# Designing a minibinder against phasin

The target is phasin from Pararhodospirillum: MMKSYEDLVKFNKDNLEAATTFTETLSKGMEEVYREAFGYAGKSVDTAIEASKAIASCKTPVEVATVQSKIFKDSVEAFIAQSRKVTEMTNTTLKSAMEPVSARSRELMNSFSLKTA

The starting binder is: ESLKEILEKTLDTGIDSIDRMIEEQSDPDAKIVLNHQKNILKQMKKLLKKTDEFNLFQFFPFFFKFFLTQFPTLLFIKKNEKN

Predicted structure:
Amino acid sequence: MMKSYEDLVKFNKDNLEAATTFTETLSKGMEEVYREAFGYAGKSVDTAIEASKAIASCKTPVEVATVQSKIFKDSVEAFIAQSRKVTEMTNTTLKSAMEPVSARSRELMNSFSLKTA
Amino acid sequence: ESLKEILEKTLDTGIDSIDRMIEEQSDPDAKIVLNHQKNILKQMKKLLKKTDEFNLFQFFPFFFKFFLTQFPTLLFIKKNEKN
């Protein structure tokens, strides 16, 4: 049980560390994604209140249409930007979380290749 | 039925309701505002069709903002009926 046992213990420890790092990295990254999404929802409520005040202050139909068009245009641009940002944050998180697992897999494959060489 | 399909049906119902309100209005100014709101709902539907299922969650705050503007718009229409 000398080197063979110690090698088995190290193998399991290294795998556990990779799984732990994956879970911690994914959890931290997804927390940031959720915080960003809820922040956007909060900003959307604030701007919805300001939009309602702006409509209520209008005097003419042309003014109502103009304000609604600006609110809609700004909201579409903000939604598209937010969607891109959240997608990018999620992709970055997944890539970072997977790196230790990918590195561990490459180490194992290289170990087999070295034995055959 | 997907969430996107449910939202599309909700927007269609809103558009139909606006069309009925336009038919009941005699005030040209009210018709202008209602037609503009209908066009916005149509554009929301177009954007919804382009939105990934992953990002549908963030569509709700955008939709909610427009919903909140409906109330002051109706008050504007009532105010103008008395003029």

All structures and outcomes here are computed rather than measured, so real binding may differ.

## Along the target's helices

The first design swaps binder phenylalanine 54 to isoleucine and phenylalanine 57 to asparagine. Neither has known contacts, because the starting binder cannot be placed reliably on the target. With these swaps, the predicted hold is essentially unchanged. Ile54 rests on target Thr87, while Asn57 finds no steady partner. The starting sequence remains the working design, the one on which further swaps are made.

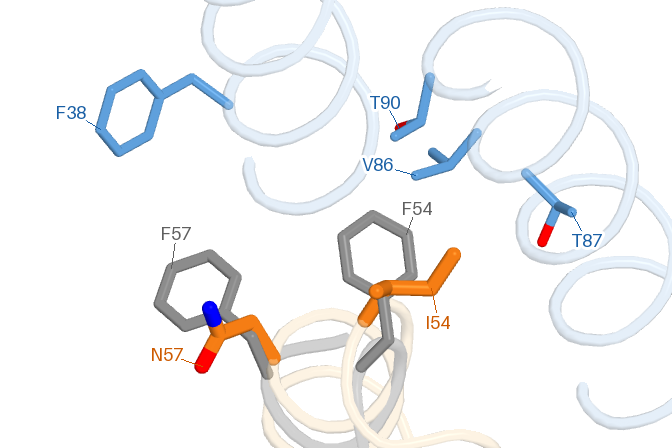
Phenylalanine 54 to isoleucine and phenylalanine 57 to asparagine, with old side chains gray, new ones orange, and target Phe38, Val86, Thr87 and Thr90 blue. Throughout, dashed lines are the polar contacts of just the one model drawn; a bond that most other predictions lack is treated as absent in the text.

Next, binder histidine 36 goes to glutamine and lysine 65 to glutamate, again with no earlier contacts to compare. Predicted engagement improves, and this becomes the working design. Gln36 lies against target Ala65, while Glu65 touches target Thr47 and Ala48 and hydrogen-bonds to Ser75. A carboxylate accepting a bond from a hydroxyl may help position the binder, though either swap could be responsible.

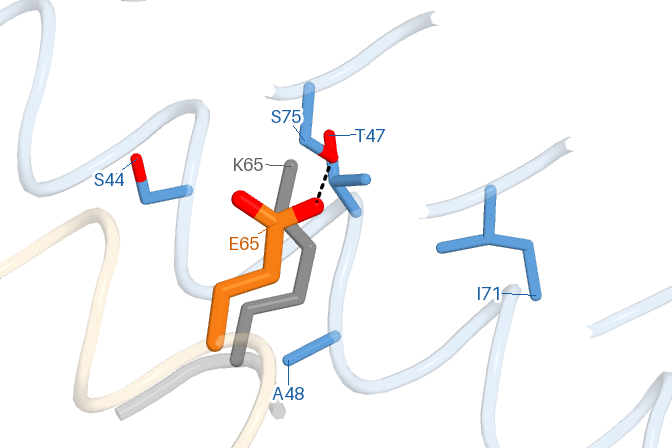
Lysine 65 to glutamate, with target Ser44, Thr47, Ala48 and Ser75.

Binder glutamine 58, which touches target Ala37, Tyr40 and Gln82, goes to serine. With this swap included, the binder is expected to track the working design closely, and glutamine stays. Ser58 meets target Tyr40 and Phe79, suggesting that a shorter side chain can find adequate alternative contacts.

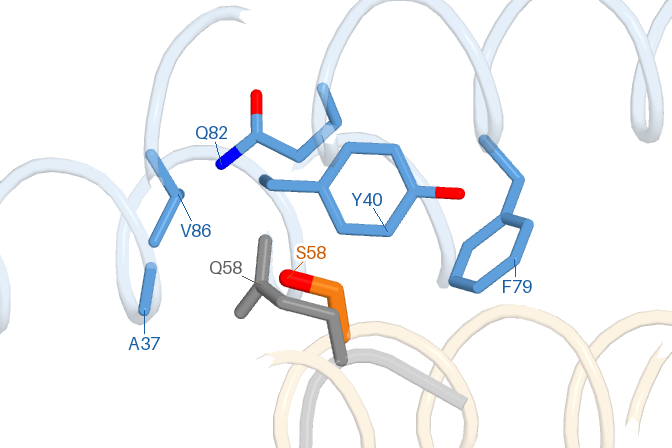
Glutamine 58 to serine, with target Ala37, Tyr40, Phe79 and Gln82.

## Around target Gln68 and Phe72

In the binder's second helix, isoleucine 40 sits against target Gln68 and Phe72. When it is swapped to glutamate, the modelled hold tightens, and the swap is kept. Glu40 still touches Phe72 and now hydrogen-bonds to Gln68. Its carbon stem probably suits the ring while its tip suits the amide. Binder Gln36 also gains a bond to the target's Ala65 backbone and contact with Ser69, although binder Val33 leaves target Val64.

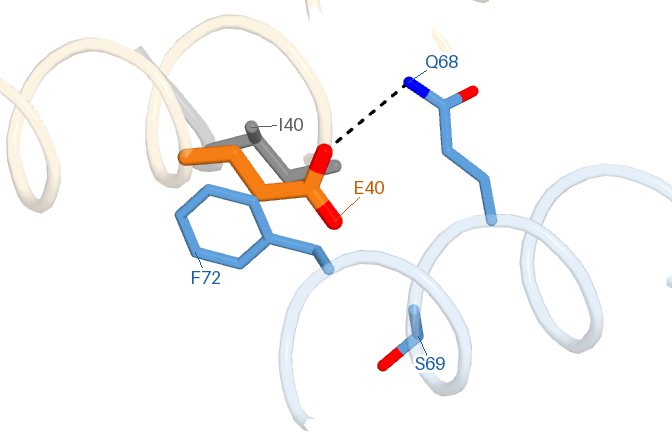
Isoleucine 40 to glutamate, with target Gln68, Ser69 and Phe72.

One turn away, binder glutamine 37, which only grazes target Gln68, goes to glutamate. Predicted engagement falls, so the swap is dropped. Glu37 makes fuller contact with Gln68, but binder Gln36 loses target Ser69. A second negative charge so near binder Glu40 may be unfavorable.

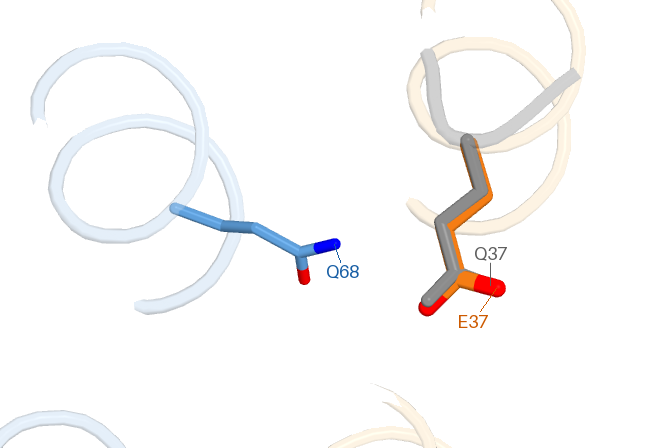
Glutamine 37 to glutamate, with target Gln68.

The next design swaps binder leucine 47 to valine and threonine 69 to lysine. The leucine touches target Val76 and Ile80, and the threonine target Ala51. Carrying both, the binder is expected to underperform the working design, and neither is kept. It can no longer be placed with confidence, so any reason is tentative: valine may be too short, or lysine too long and charged for a spot facing alanine.

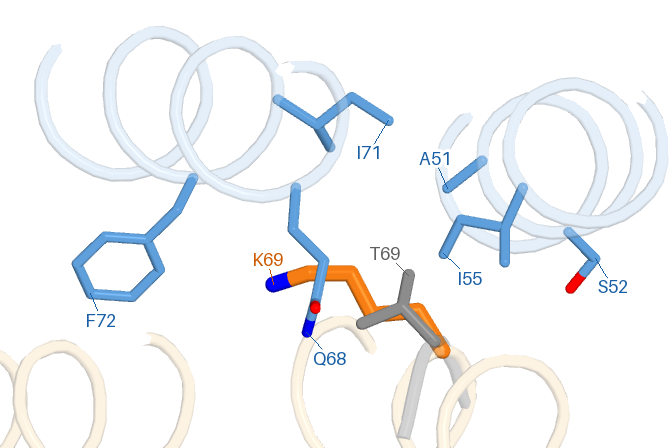
Threonine 69 to lysine, with target Ala51, Ile55, Gln68 and Phe72.

## The target's aromatic patch and its borders

Binder phenylalanine 62, in the third helix, spans target Ser75, Val76 and Phe79. Swapping it to isoleucine loosens the predicted hold, so phenylalanine stays. Ile62 keeps Ser75 and Val76 but misses Phe79, suggesting that the ring's reach matters. Elsewhere, the backbone of binder Pro61 gains a hydrogen bond to target Ser44, but binder Gln36 loses its bond to target Ala65 and binder Leu47 leaves target Ile80.

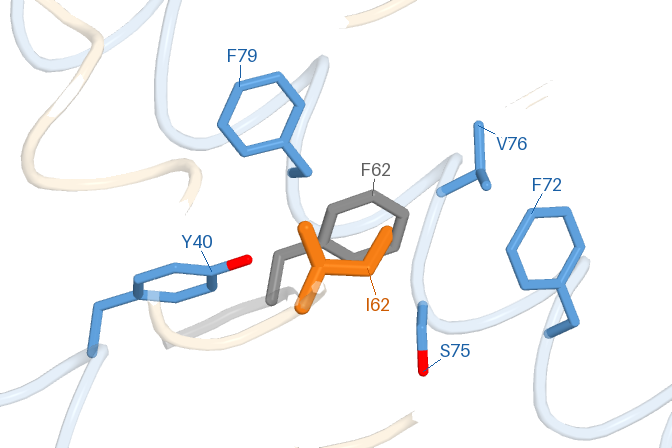
Phenylalanine 62 to isoleucine, with target Ser75, Val76 and Phe79.

Now binder glutamine 43, which lies on target Phe72, goes to isoleucine, and asparagine 80, which just brushes target Pro61, goes to phenylalanine. Computed engagement improves, and both join the working design. Ile43 stays on Phe72, and Phe80 settles against Pro61. Each pairs a nonpolar side chain with a nonpolar ring, a plausible benefit, though their contributions cannot be separated.

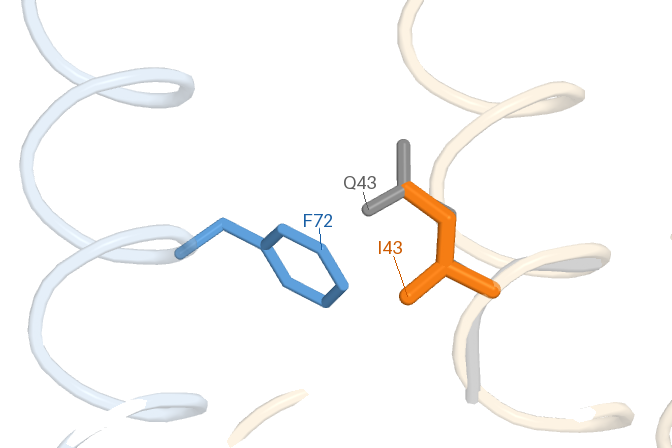
Glutamine 43 to isoleucine, with target Phe72.

Binder glutamine 58 goes to proline and phenylalanine 59 to isoleucine. The glutamine currently touches target Ala37, Gln82 and Val86, and the phenylalanine target Phe79. With this pair, the binder is expected to fall far below the working design, which stands. Pro58 meets target Tyr40, Phe79 and Gln82, and Ile59 keeps Phe79, but nearby binder Phe54 and Asn55 lose contacts. Proline lacks a backbone amide hydrogen and may distort this stretch of helix; losing the ring at 59 may also matter.

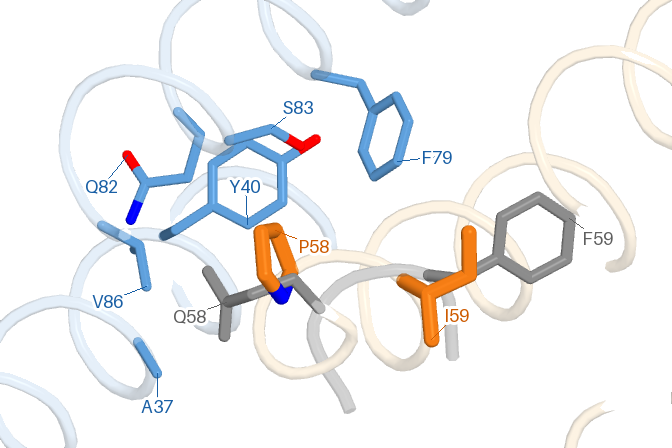
Glutamine 58 to proline and phenylalanine 59 to isoleucine, with target Tyr40, Phe79 and Gln82.

Binder asparagine 55 goes to histidine and glutamate 65 to arginine. Asn55 touches target Ser83 and hydrogen-bonds to Thr87; Glu65 lies along target Ser44, Thr47 and Ala48 and bonds to Ser75. The predicted hold loosens, and the pair is dropped. Both hydrogen bonds survive, and His55 adds one to the target's Ser83 backbone, though Arg65 misses Ser44. The contacts do not readily explain the decline; added bulk or reversed charge might.

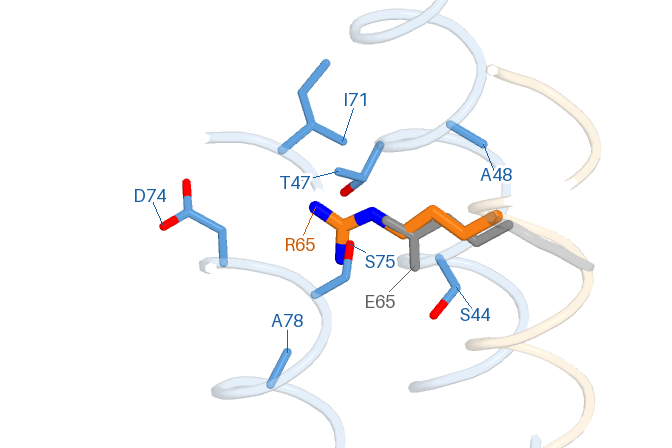
Glutamate 65 to arginine, with target Ser44, Thr47, Ala48 and Ser75.

## From the target's alanines to its loop

Three binder swaps come together: aspartate 27 to histidine, proline 61 to alanine and threonine 69 to valine. Asp27, in a loop, has no stable partner; Pro61 touches target Tyr40 and Ala41, and Thr69 target Ala51. Modelled engagement improves, and all three are kept. His27 remains unengaged, Ala61 keeps proline's partners, and Val69 adds target Ala48 and Gln68. Binder Phe57 also gains target Phe38 and Ala41. Alanine may steady the helix and valine may better match the target's methyl groups, but neither is tested alone.

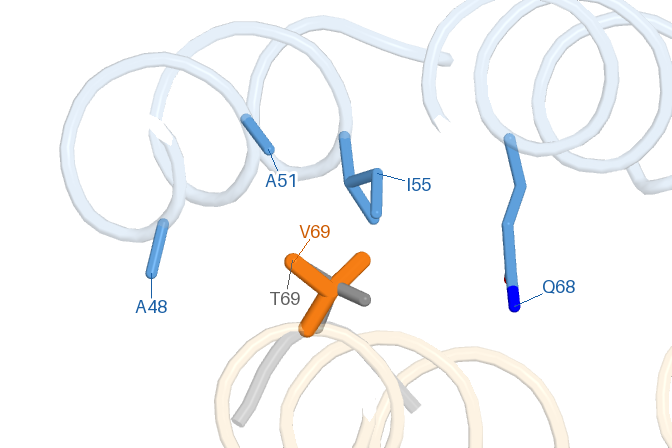
Threonine 69 to valine, with target Ala48, Ala51 and Gln68.

Next come binder phenylalanine 54 to isoleucine, proline 72 to alanine and phenylalanine 76 to tryptophan. Phe54 touches target Thr87, Pro72 target Ser52, and Phe76 target Lys59, Thr60, Pro61 and Val64. With these included, the binder is predicted to outbind the working design, and replaces it. Ile54 and Ala72 keep the same partners. Trp76 also keeps its partners, adds target Ile55 and Cys58, and hydrogen-bonds to the Cys58 backbone. Its larger ring carries an NH that can reach a loop carbonyl, an attractive explanation, although removing another helical proline could contribute.

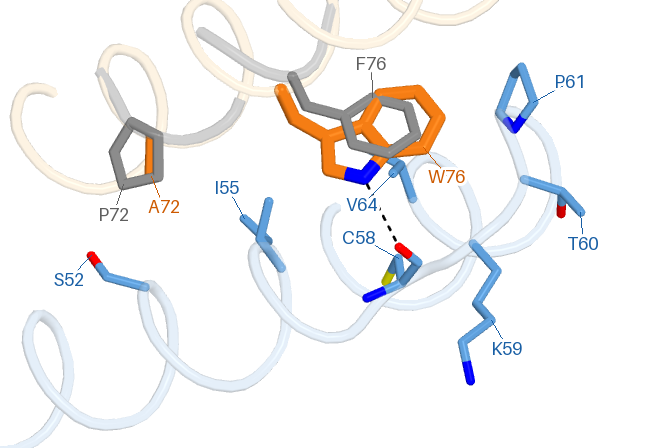
Phenylalanine 76 to tryptophan and proline 72 to alanine, with target Ser52, Ile55, Cys58 and Pro61.

## The center and ends of the interface

Binder alanine 30, scarcely reaching target Pro61, goes to valine, and leucine 47, on target Val76, goes to methionine. The predicted hold is about the same, so neither is adopted. Val30 now rests on Pro61, and Met47 touches target Phe79 as well as Val76. Extra contact alone need not improve a design.

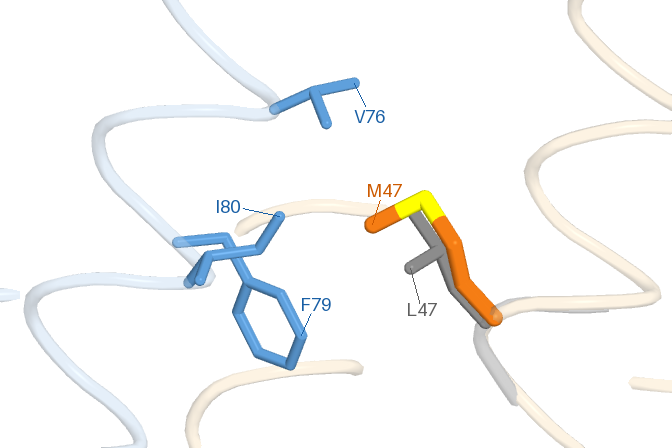
Leucine 47 to methionine, with target Val76, Phe79 and Ile80.

Binder asparagine 55 and threonine 73 both go to methionine. Asn55 now hydrogen-bonds to target Thr87 and the Ser83 backbone and touches Val86, while Thr73 bonds to target Gln68. Predicted engagement drops sharply, and the design is set aside. No reliable placement remains. Methionine is a poor hydrogen-bond partner, so the loss of either polar anchor, or both, is a likely cause.

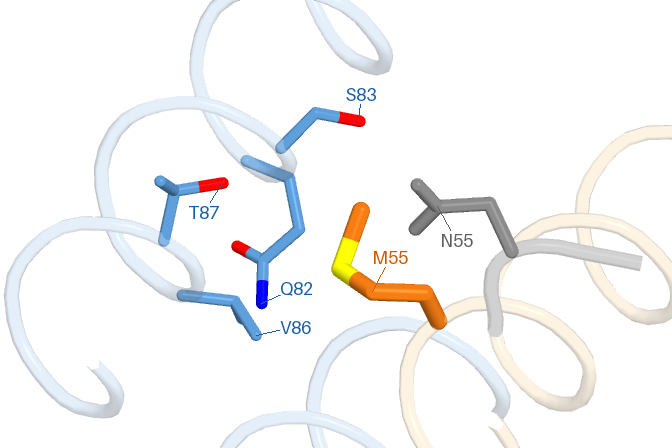
Asparagine 55 to methionine, with target Ser83, Val86 and Thr87.

Binder isoleucine 54, on target Thr87, and phenylalanine 62, across target Ser75, Val76 and Phe79, both go to valine. With these in place, the binder is expected to trail the working design, which stands. Val54 shifts to target Thr90, and Val62 retains only Phe79. This fits the idea that smaller residues at 62 cannot cover the patch, though position 54 may share the cost.

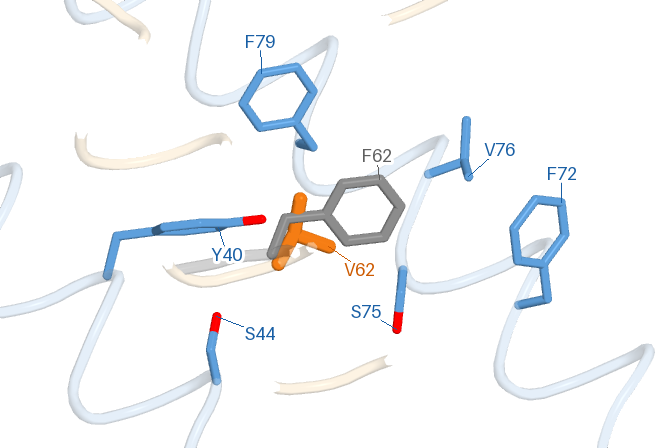
Phenylalanine 62 to valine, with target Ser75, Val76 and Phe79.

Binder phenylalanine 57 and glutamate 65 both go to leucine. Phe57 covers target Ala37, Phe38 and Ala41; Glu65 touches target Ser44, Thr47 and Ala48 and bonds to Ser75. The computed hold weakens, and both swaps are dropped. Leu57 reaches only Ala37, while Leu65 keeps the packing but cannot form the hydrogen bond. Either loss could account for the result.

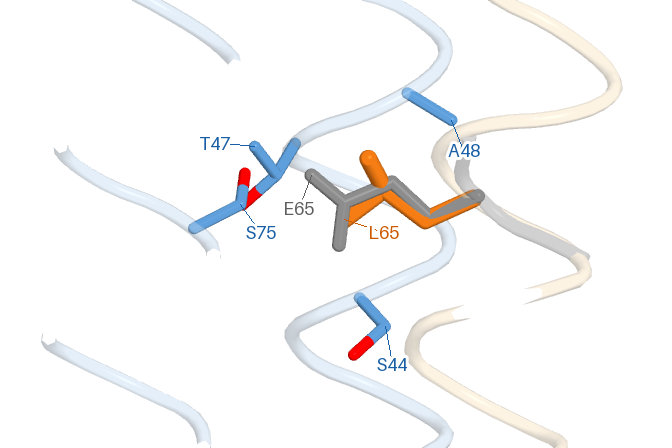
Glutamate 65 to leucine, with target Ser44, Thr47, Ala48 and Ser75.

Binder glutamine 36, bonded to the target's Ala65 backbone, goes to arginine, and phenylalanine 62, on target Ser75, Val76 and Phe79, goes to tyrosine. Predicted engagement is reduced, so the working design stays. Arg36 trades the backbone bond for one to target Ser69. Tyr62 keeps the ring's partners, but its hydroxyl finds no bond to the target. Burying an unpaired polar group may be costly, as may the trade at 36.

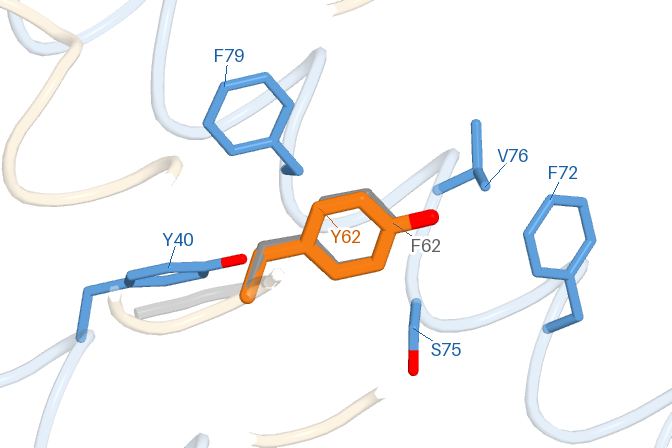
Phenylalanine 62 to tyrosine, with target Ser75, Val76 and Phe79.

Binder glutamine 37, at the fringe of target Gln68, goes to leucine, and alanine 72, on target Ser52, goes to tryptophan. With both included, the binder is expected to roughly match the working design, and neither is kept. Leu37 leans on Gln68 and Trp72 hydrogen-bonds to Ser52. These gains may be offset as binder Glu65 loses target Ser44 and binder Thr73 stops packing against Gln68.

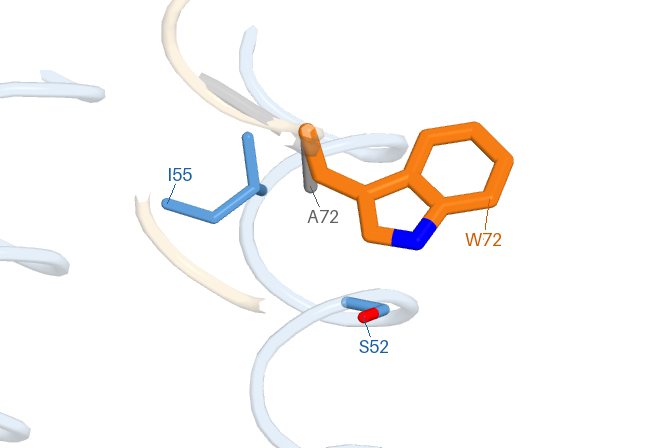
Alanine 72 to tryptophan, with target Ser52 and Ile55.

Another design swaps binder asparagine 55 to methionine, glutamine 58 to histidine and tryptophan 76 to isoleucine. Asn55 bonds to target Ser83 and Thr87, Gln58 sits among target Ala37, Tyr40, Phe79, Gln82 and Val86, and Trp76 covers the target loop. The predicted hold loosens greatly, and none is kept. His58 retains its partners and adds a bond to Gln82, but Met55 loses asparagine's hydrogen bonds, and Ile76 touches only target Ile55 and Ala56. Weakened anchors at opposite ends of the helix probably outweigh the new bond.

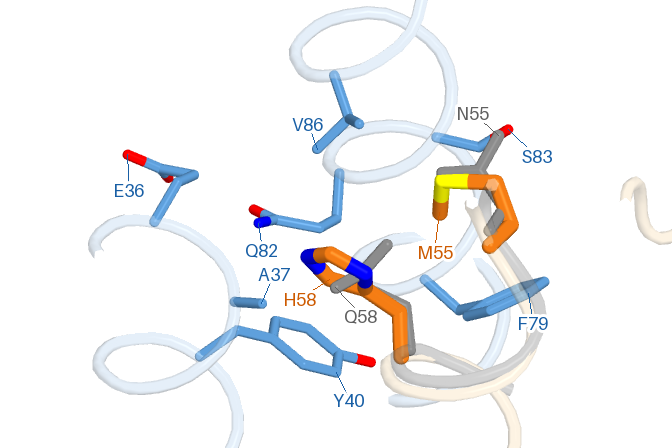
Glutamine 58 to histidine and asparagine 55 to methionine, with target Tyr40, Gln82, Ser83 and Thr87.

## The whole interface

The best design is the one that introduces Ile54, Ala72 and Trp76, on top of His27, Gln36, Glu40, Ile43, Ala61, Glu65, Val69 and Phe80. It is predicted to bind far better than the start, and its interface is modelled with confidence.

Its sequence is: ESLKEILEKTLDTGIDSIDRMIEEQSHPDAKIVLNQQKNELKIMKKLLKKTDEINLFQFFAFFFEFFLVQFATLLWIKKFEKN

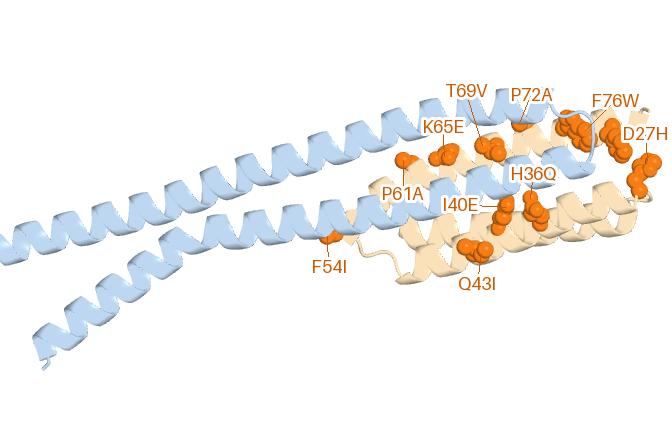
The final complex, with the target pale blue, the binder pale orange and side chains that differ from the start as orange spheres.

The predictions favor a nonpolar center, with binder Ile43, Met44 and Phe66 on target Phe72, and binder Leu47, Phe59 and Phe62 over target Val76 and Phe79. Phenylalanine fares best among the residues tried at 62. Toward the ends, they favor aromatic rings: binder Phe57 by target Phe38, and binder Trp76 and Phe80 on the target loop.

Around that center, they favor well-placed hydrogen bonds: binder Glu40 and Thr73 to target Gln68, binder Glu65 to target Ser75, binder Gln36 to target Ala65, and binder Asn55 to target Ser83 and Thr87. Of these, only Glu40 is supported by a swap made alone. Small nonpolar residues at binder positions 61 and 69 appear to suit the target's alanines.

The predictions disfavor glutamate at binder position 37 and a smaller branched side chain at 62. With less certainty, since the swaps come in groups, they also disfavor proline in the third helix, positive charge at 65 or 69, and nonpolar replacements that remove the hydrogen bonds at 55, 65, 73 or 76.